Biochemist: A tyrosine sits on a strand of our target, a GNAT superfamily N-acetyltransferase from Deinococcus. How does this 88-residue minibinder fit around it?

Target: MAADDAERPVYAEWVEGAINRGFYLGFLALDGEKVIAGAGLTLLEWGPTRGDSQPWRGRIVNVWTHPDYRRQGLARELVGRCTDVARERGITRLSVGTTAEARSLYGSLGFTASPAEMTIILR

Starting design: MAKIKIIEKDGITIVEFILDDSGIADILAEATPELLLLVGYALVLYYRNGFSDEEFEKYLKKQYGLSSKSPKYKEAKRIAEEIYERIR

In silico complex, binder last:
Amino acid sequence: MAADDAERPVYAEWVEGAINRGFYLGFLALDGEKVIAGAGLTLLEWGPTRGDSQPWRGRIVNVWTHPDYRRQGLARELVGRCTDVARERGITRLSVGTTAEARSLYGSLGFTASPAEMTIILR
Amino acid sequence: MAKIKIIEKDGITIVEFILDDSGIADILAEATPELLLLVGYALVLYYRNGFSDEEFEKYLKKQYGLSSKSPKYKEAKRIAEEIYERIR
């Protein structure tokens, strides 16, 4: 880490990074020809924040498993693959919405509830 | 653009895809599980296995109450075609 980082063309990087582009990484699991599970990861360029200079954040979305294939660890595997991709990209913050049923799944993968986050539904 | 990888594990095929086209990525990022299931079935049954339009519509109508006139069906077909062209 050099003091020279502030002297680079940070403006060009920040301008490009200020464009909020969505990336979607998806996983579908198939048993032969049957789609039996899915999970996705959306990446958003959030910009640098205090304590986190890398500008990307991830959110796991679209987690589902065909009812007949539950209890086989499919959701755990696909979400795990999403977290691996996020880690490989240097993402340090990854979130997921959850139901009561899915909390133990996400907990087993290292997700914790964040008391520092508050949400609102705007109408 | 789409970037597709096929991973075989324990008799299960995992399709990893990356979409950086903002229109497609936005659609999938907000998709319900039902839409993603429909995209998956369209990709596998229709474009990979050669189901006729009639067979595919009958299956989806029976299983999910969807018709070929449904905006969800049309959108899923378009998305599956794009994905399929990337994994051929």
């Amino acid at each position: 880490m050099a003091a020279d980082d502030a002297e680079r063309p940070v403006y060009a990087e920040w301008v490009e990074g200020a464009i909020n582009r969505g990336f979607y990484l998806g996983f579908l699991a198939l048993d032969g020809e049957k789609v039996i599970a899915g999970a996705g990861l959306t990446l958003l360029e959030w910009g640098p924040t205090r304590g986190d200079s890398q500008p990307w954040r991830g959110r796991i979305v679209n987690v589902w498993t065909h009812p007949d294939y539950r209890r086989q660890g499919l959701a755990r595997e696909l979400v795990g693959r999403c977290t691996d991709v996020a880690r490989e990209r240097g993402i340090t913050r990854l979130s997921v919405g959850t139901t009561a049923e899915a909390r133990s799944l996400y907990g087993s993968l290292g997700f914790t509830a964040s008391p520092a986050e508050m949400t609102i539904i705007l109408r | 653009m789409a970037k597709i990888k096929i991973i075989e594990k324990d008799g299960i095929t995992i399709v990893e895809f990356i979409l950086d086209d903002s229109g497609i990525a936005d659609i999938l990022a907000e998709a319900t599980p039902e839409l993603l299931l429909l995209v998956g079935y369209a990709l596998v049954l229709y474009y990979r296995n050669g189901f006729s339009d009639e067979e595919f519509e009958k299956y989806l109508k029976k299983q999910y109450g969807l018709s070929s006139k449904s905006p969800k069906y049309k959108e899923a077909k378009r998305i599956a075609e794009e994905i399929y062209e990337r994994i051929r």

Structural biologist: That tyrosine is Y24. The binder's second strand forms backbone hydrogen bonds with target Y24, G26, L28 and L30, while its first two helices reach target Y24, V35, N62 and W64. All the structures and binding effects here are computed estimates that experiments would have to confirm.

Biochemist: What does E16Q/L19Q do to the binder?

Structural biologist: Computed binding goes down. In the starting strand, E16 rests against target F27, and L19 pairs its backbone with target Y24. The mutant has no reliably predicted placement, so I can't say what either glutamine does or which swap is responsible.

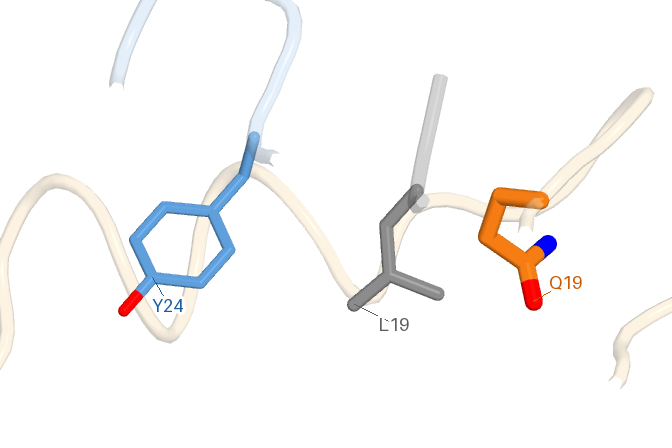
L19Q is overlaid on the earlier pose near target Y24, with the old side chain gray, the new one orange and the target blue. Here and below, any dashes link polar atoms that lie close in one sampled model; the description keeps to bonds found in a majority of the models.

Biochemist: And T13Y/F17N, on the same strand?

Structural biologist: That also lowers computed binding. Binder T13 and F17 make backbone bonds to target L30 and G26, respectively, and the phenyl ring lies against target Y24, G26 and L28. A small, polar asparagine may cover that patch poorly, but the pose is uncertain and the swaps come together.

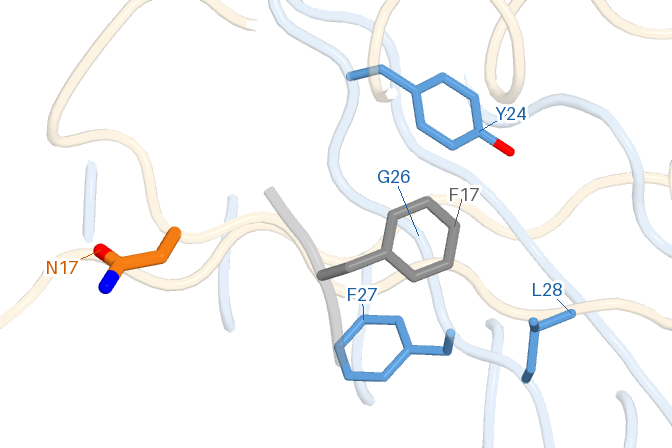
F17N is laid onto the earlier pose beside target Y24, G26, F27 and L28.

Biochemist: What about L28T in the binder's first helix?

Structural biologist: Computed binding drops. The leucine touches target Y24, and its backbone hydrogen-bonds to target N62. Threonine is shorter and less suited to helices, either of which could matter, though there is no dependable pose to check.

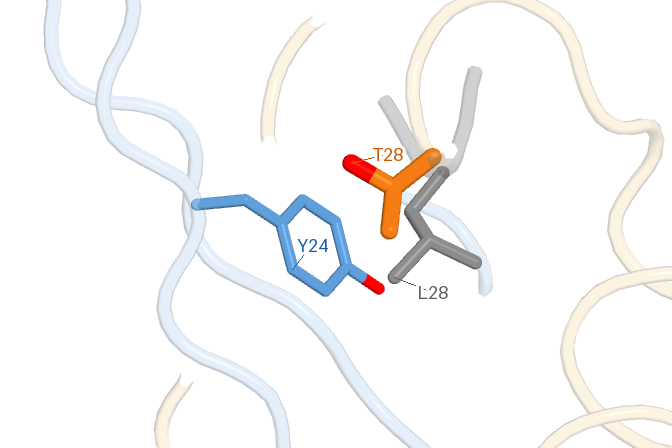
L28T is superimposed on the earlier pose next to target Y24.

Biochemist: And L28D at that position?

Structural biologist: Down again for computed binding, with no trustworthy placement. Both replacements are smaller and more polar than leucine, suggesting that target Y24 prefers a hydrophobic neighbor here. The starting sequence remains the best design so far.

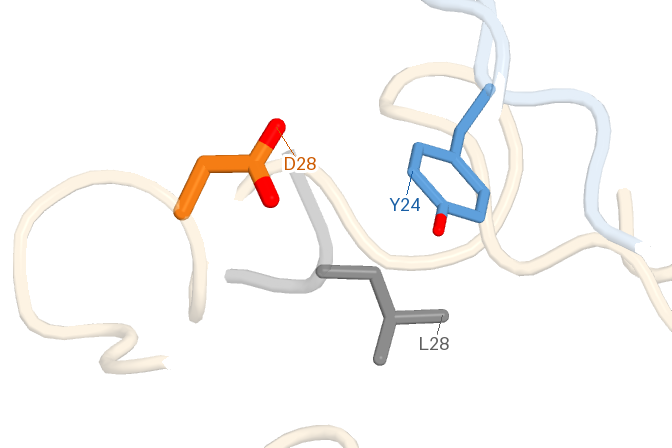
L28D appears on the earlier pose with target Y24.

Biochemist: How does S22P/L36F fare?

Structural biologist: Computed binding goes up, and both swaps carry forward. In the first helix, S22 has no consistent partner, whereas proline meets target G22. In the second, L36 touches target N62, while phenylalanine also reaches target Y24, L28 and G38. Binder I18 picks up target F23, and binder Y41 picks up target V35. The broad ring plausibly fills space over the target's strands, but I can't separate its effect from the proline's.

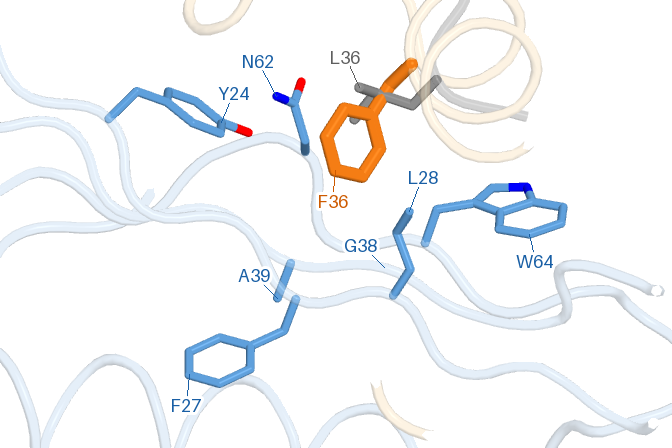
L36F is shown among target Y24, L28, G38, N62 and their neighbors.

Biochemist: With those in place, what does L19M do?

Structural biologist: Computed binding is about level, so leucine stays. Methionine keeps the backbone bond to target Y24 but loses the packing that leucine now has there, while binder P22 gains contact with target R21. The strand pairing seems to tolerate either hydrophobic side chain.

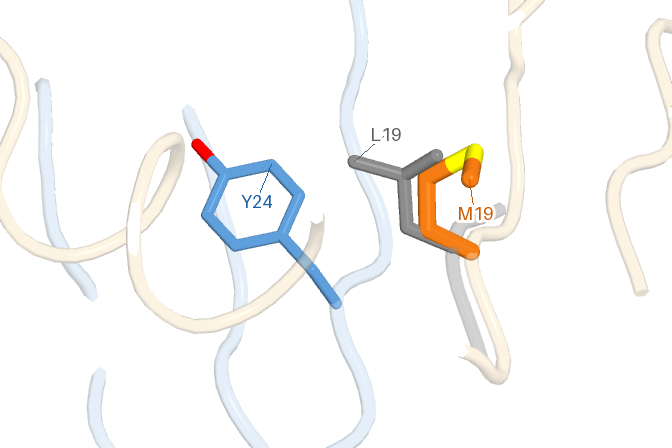
L19M is shown beside target Y24.

Biochemist: What about the charge reversal E55K, in the third helix?

Structural biologist: It raises computed binding and joins the best design so far. Neither side chain holds a steady contact with the target, although binder F36 adds target G26. The contacts don't really explain the gain. Target E33 is nearby, so relief of charge repulsion is one possibility.

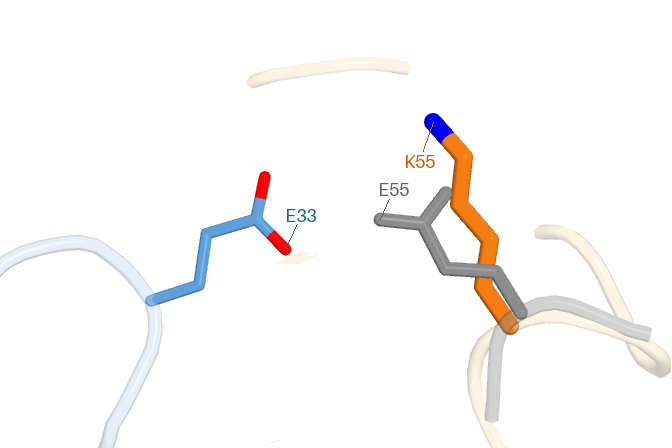
E55K is shown with target E33.

Biochemist: What happens with I14W/A25L?

Structural biologist: Computed binding falls sharply. On the binder's strand, I14 leans on target R81, whereas tryptophan meets target A29, L74, E77 and L78. Binder K9 loses its salt bridge to target E77, and binder E16 gains one to target R81 while leaving target L25. In the first helix, leucine touches target G22, F23 and Y24, just as alanine does. Either larger residue might crowd a snug site, and neither is kept.

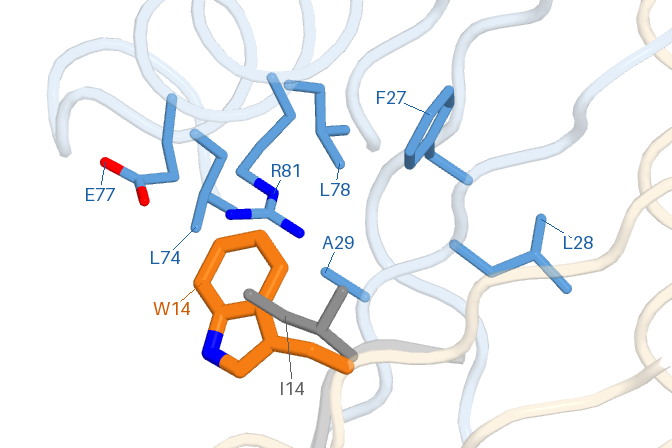
I14W is shown among target A29, L74, E77, L78 and R81.

Biochemist: And L37K/Y41P, in the second helix?

Structural biologist: Computed binding goes a long way down. Binder L37 normally sits against target W64, and Y41 against target V35, but this mutant can't be placed with confidence. Lysine brings charge to a hydrophobic contact, and proline within a helix tends to break it. Either could be responsible.

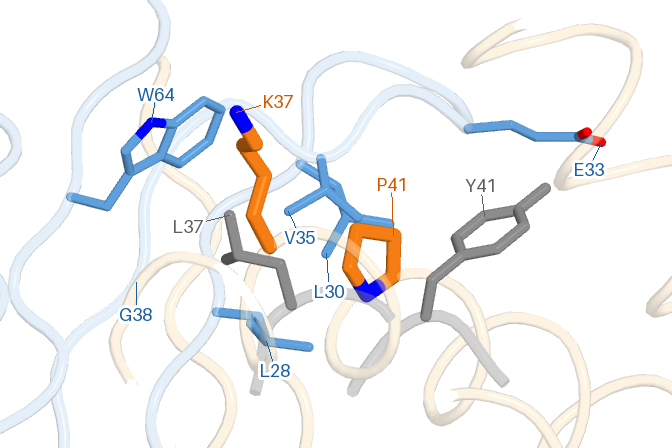
L37K/Y41P is overlaid on the earlier pose near target L30, V35 and W64.

Biochemist: Back on the strand, what does T13L give?

Structural biologist: A large drop in computed binding. Both residues make the backbone bond to target L30, and binder I12 even gains target I36. Farther along, however, target G22 loses its backbone bond to binder D21 and its contact with binder P22. The strand may sit differently, but the local contacts don't account for so large a loss.

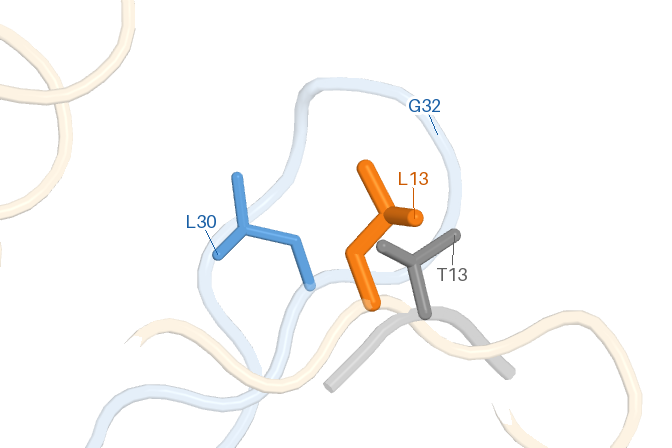
T13L is shown near target L30 and G32.

Biochemist: How about P33T, in the second helix?

Structural biologist: Up goes computed binding, making this the best design so far. Proline only grazes target N62, while threonine hydrogen-bonds to it and nestles against both it and target W64. Binder I12 also gains target I36, and binder I14 gains target F27. Threonine offers a hydroxyl and a methyl group, which probably suits an amide beside an aromatic ring.

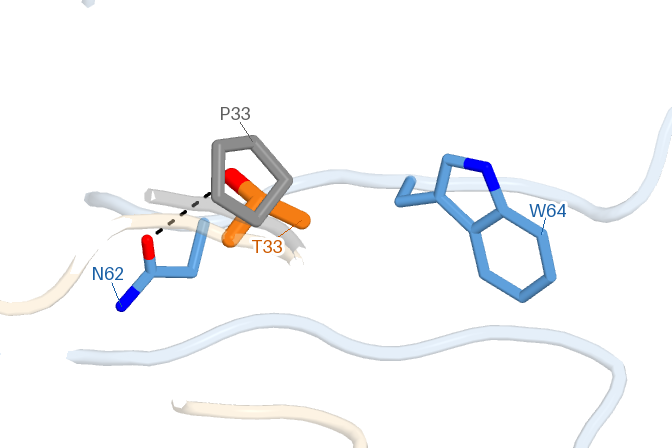
P33T is shown beside target N62 and W64.

Biochemist: What does Q63N change?

Structural biologist: Computed binding hardly moves, and glutamine stays. From the third helix it brushes target K34 and H66, while the shorter asparagine brushes only K34. Such glancing contacts probably contribute little.

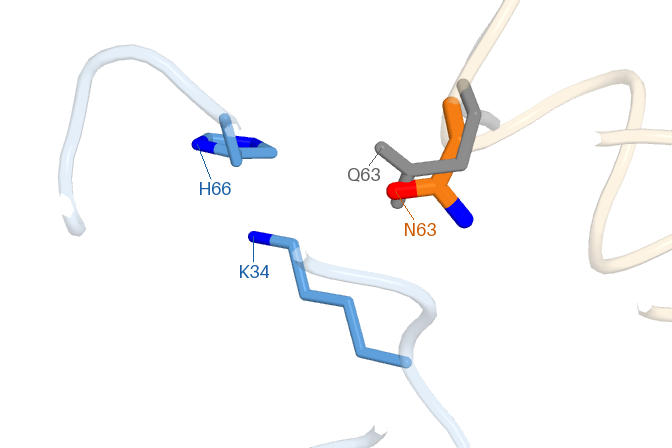
Q63N is shown with target K34 and H66.

Biochemist: And the mutant I18W/K55G?

Structural biologist: Its computed binding is lower. Tryptophan touches target F23 and L25, as isoleucine does, and glycine gives up the lysine's faint contact with target E33. Binder A31 gains a backbone hydrogen bond to target N62, but binder I12, I14 and D21 lose contacts with target I36, E77 and G22, respectively. Bulk may shift the strand, or glycine may loosen the third helix; the pair leaves that open.

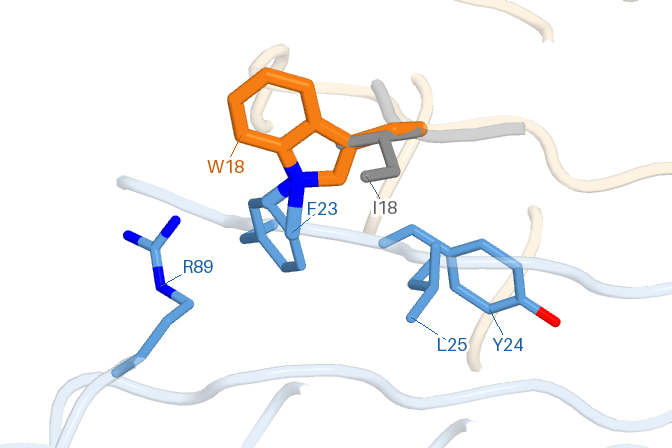
I18W is shown near target F23, Y24, L25 and R89.

Biochemist: What comes of Y41S?

Structural biologist: Computed binding declines. The tyrosine lies against target V35, which serine scarcely reaches. Contacts also shuffle along the binder's strands, with gains at K9, V15 and F17 and losses at I12 and I14. I'd infer that position 41 needs enough bulk to span the gap.

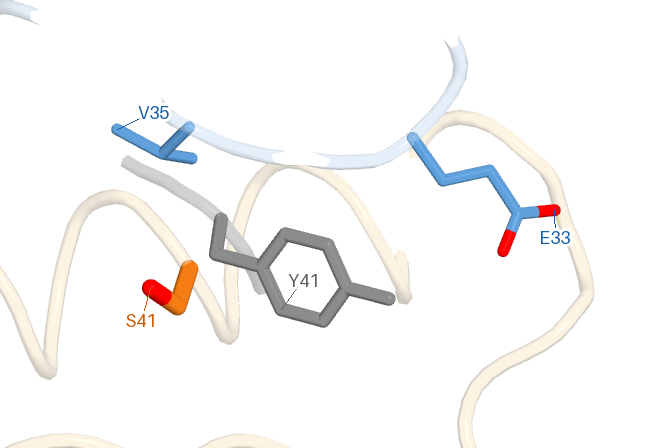
Y41S is shown beside target E33 and V35.

Biochemist: And F17Q on its own?

Structural biologist: Computed binding plunges. Glutamine keeps the backbone bond and contact with target G26 but loses target Y24. Binder I14 and I18 also let go of target E77 and L25, although binder Y59 gains a hydrogen bond to the backbone of target V35. This suggests that the ring matters beyond strand pairing, which fits the earlier mutant containing F17N.

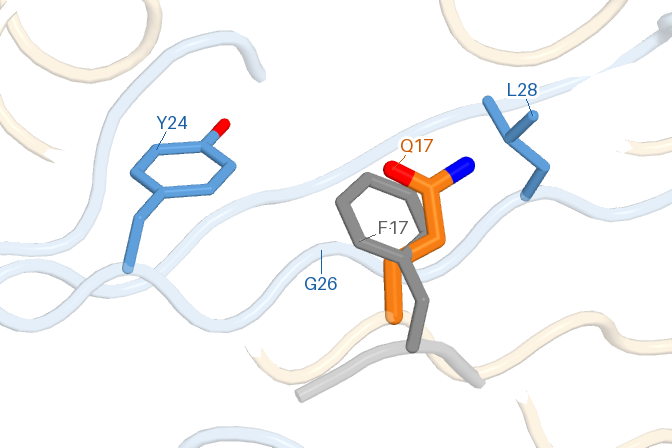
F17Q is shown with target Y24, G26 and L28.

Biochemist: What does K55R do?

Structural biologist: It leaves computed binding about the same, so lysine is retained. Lysine just skims target E33, and arginine has no lasting contact. That is consistent with charge mattering more here than a particular fit.

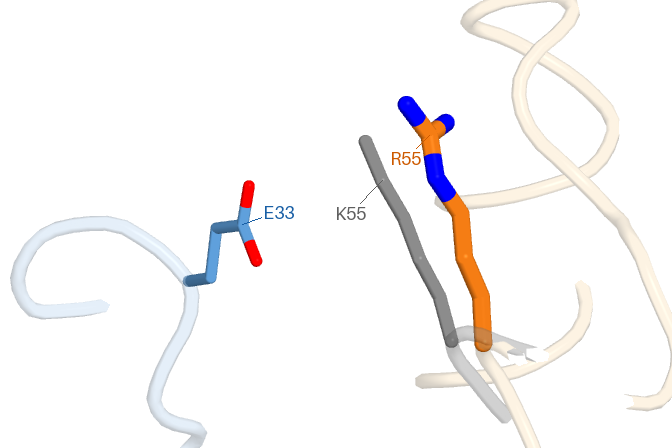
K55R is shown near target E33.

Biochemist: Which design comes out best overall?

Structural biologist: The one carrying S22P/P33T/L36F/E55K. Its computed binding is far above the start's, and its interface is confidently predicted.

Final design: MAKIKIIEKDGITIVEFILDDPGIADILAEATTELFLLVGYALVLYYRNGFSDEKFEKYLKKQYGLSSKSPKYKEAKRIAEEIYERIR

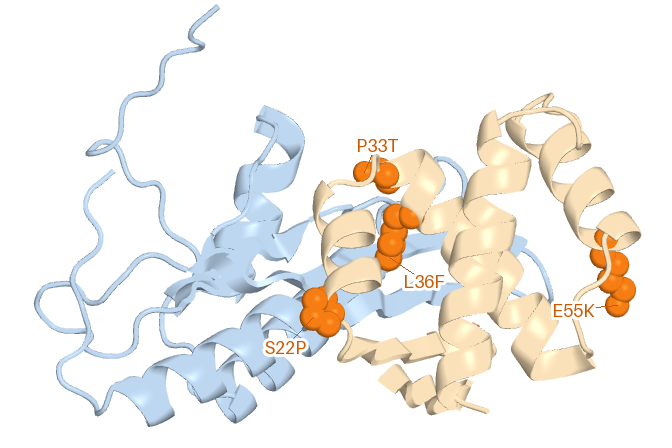
The final complex shows the target in pale blue and the binder in pale orange, with side chains that differ from the start as orange spheres.

Biochemist: So what does this target want from a binder?

Structural biologist: The predictions favor a strand whose backbone, at binder positions 13, 15, 17 and 19, pairs with target L30, L28, G26 and Y24, with binder D21 continuing the pairing to target G22. They also favor hydrophobic cover around target Y24, with an aromatic ring at binder position 17 and leucine at 28. Either leucine or methionine serves at 19.

On the binder's second helix, they favor threonine at 33 for target N62 and W64, and a large side chain at 41 for target V35. Phenylalanine at 36 and proline at 22 are supported as a pair, while the case for leucine at 37 rests on its contact with target W64 and a double swap. At binder position 55, a positive charge is preferred to glutamate.

They argue against polar replacements at binder positions 17 and 28, serine at 41 and leucine at 13. More tentatively, since those swaps come in pairs, they disfavor extra bulk at 14, 18 or 25, and lysine at 37 or proline at 41.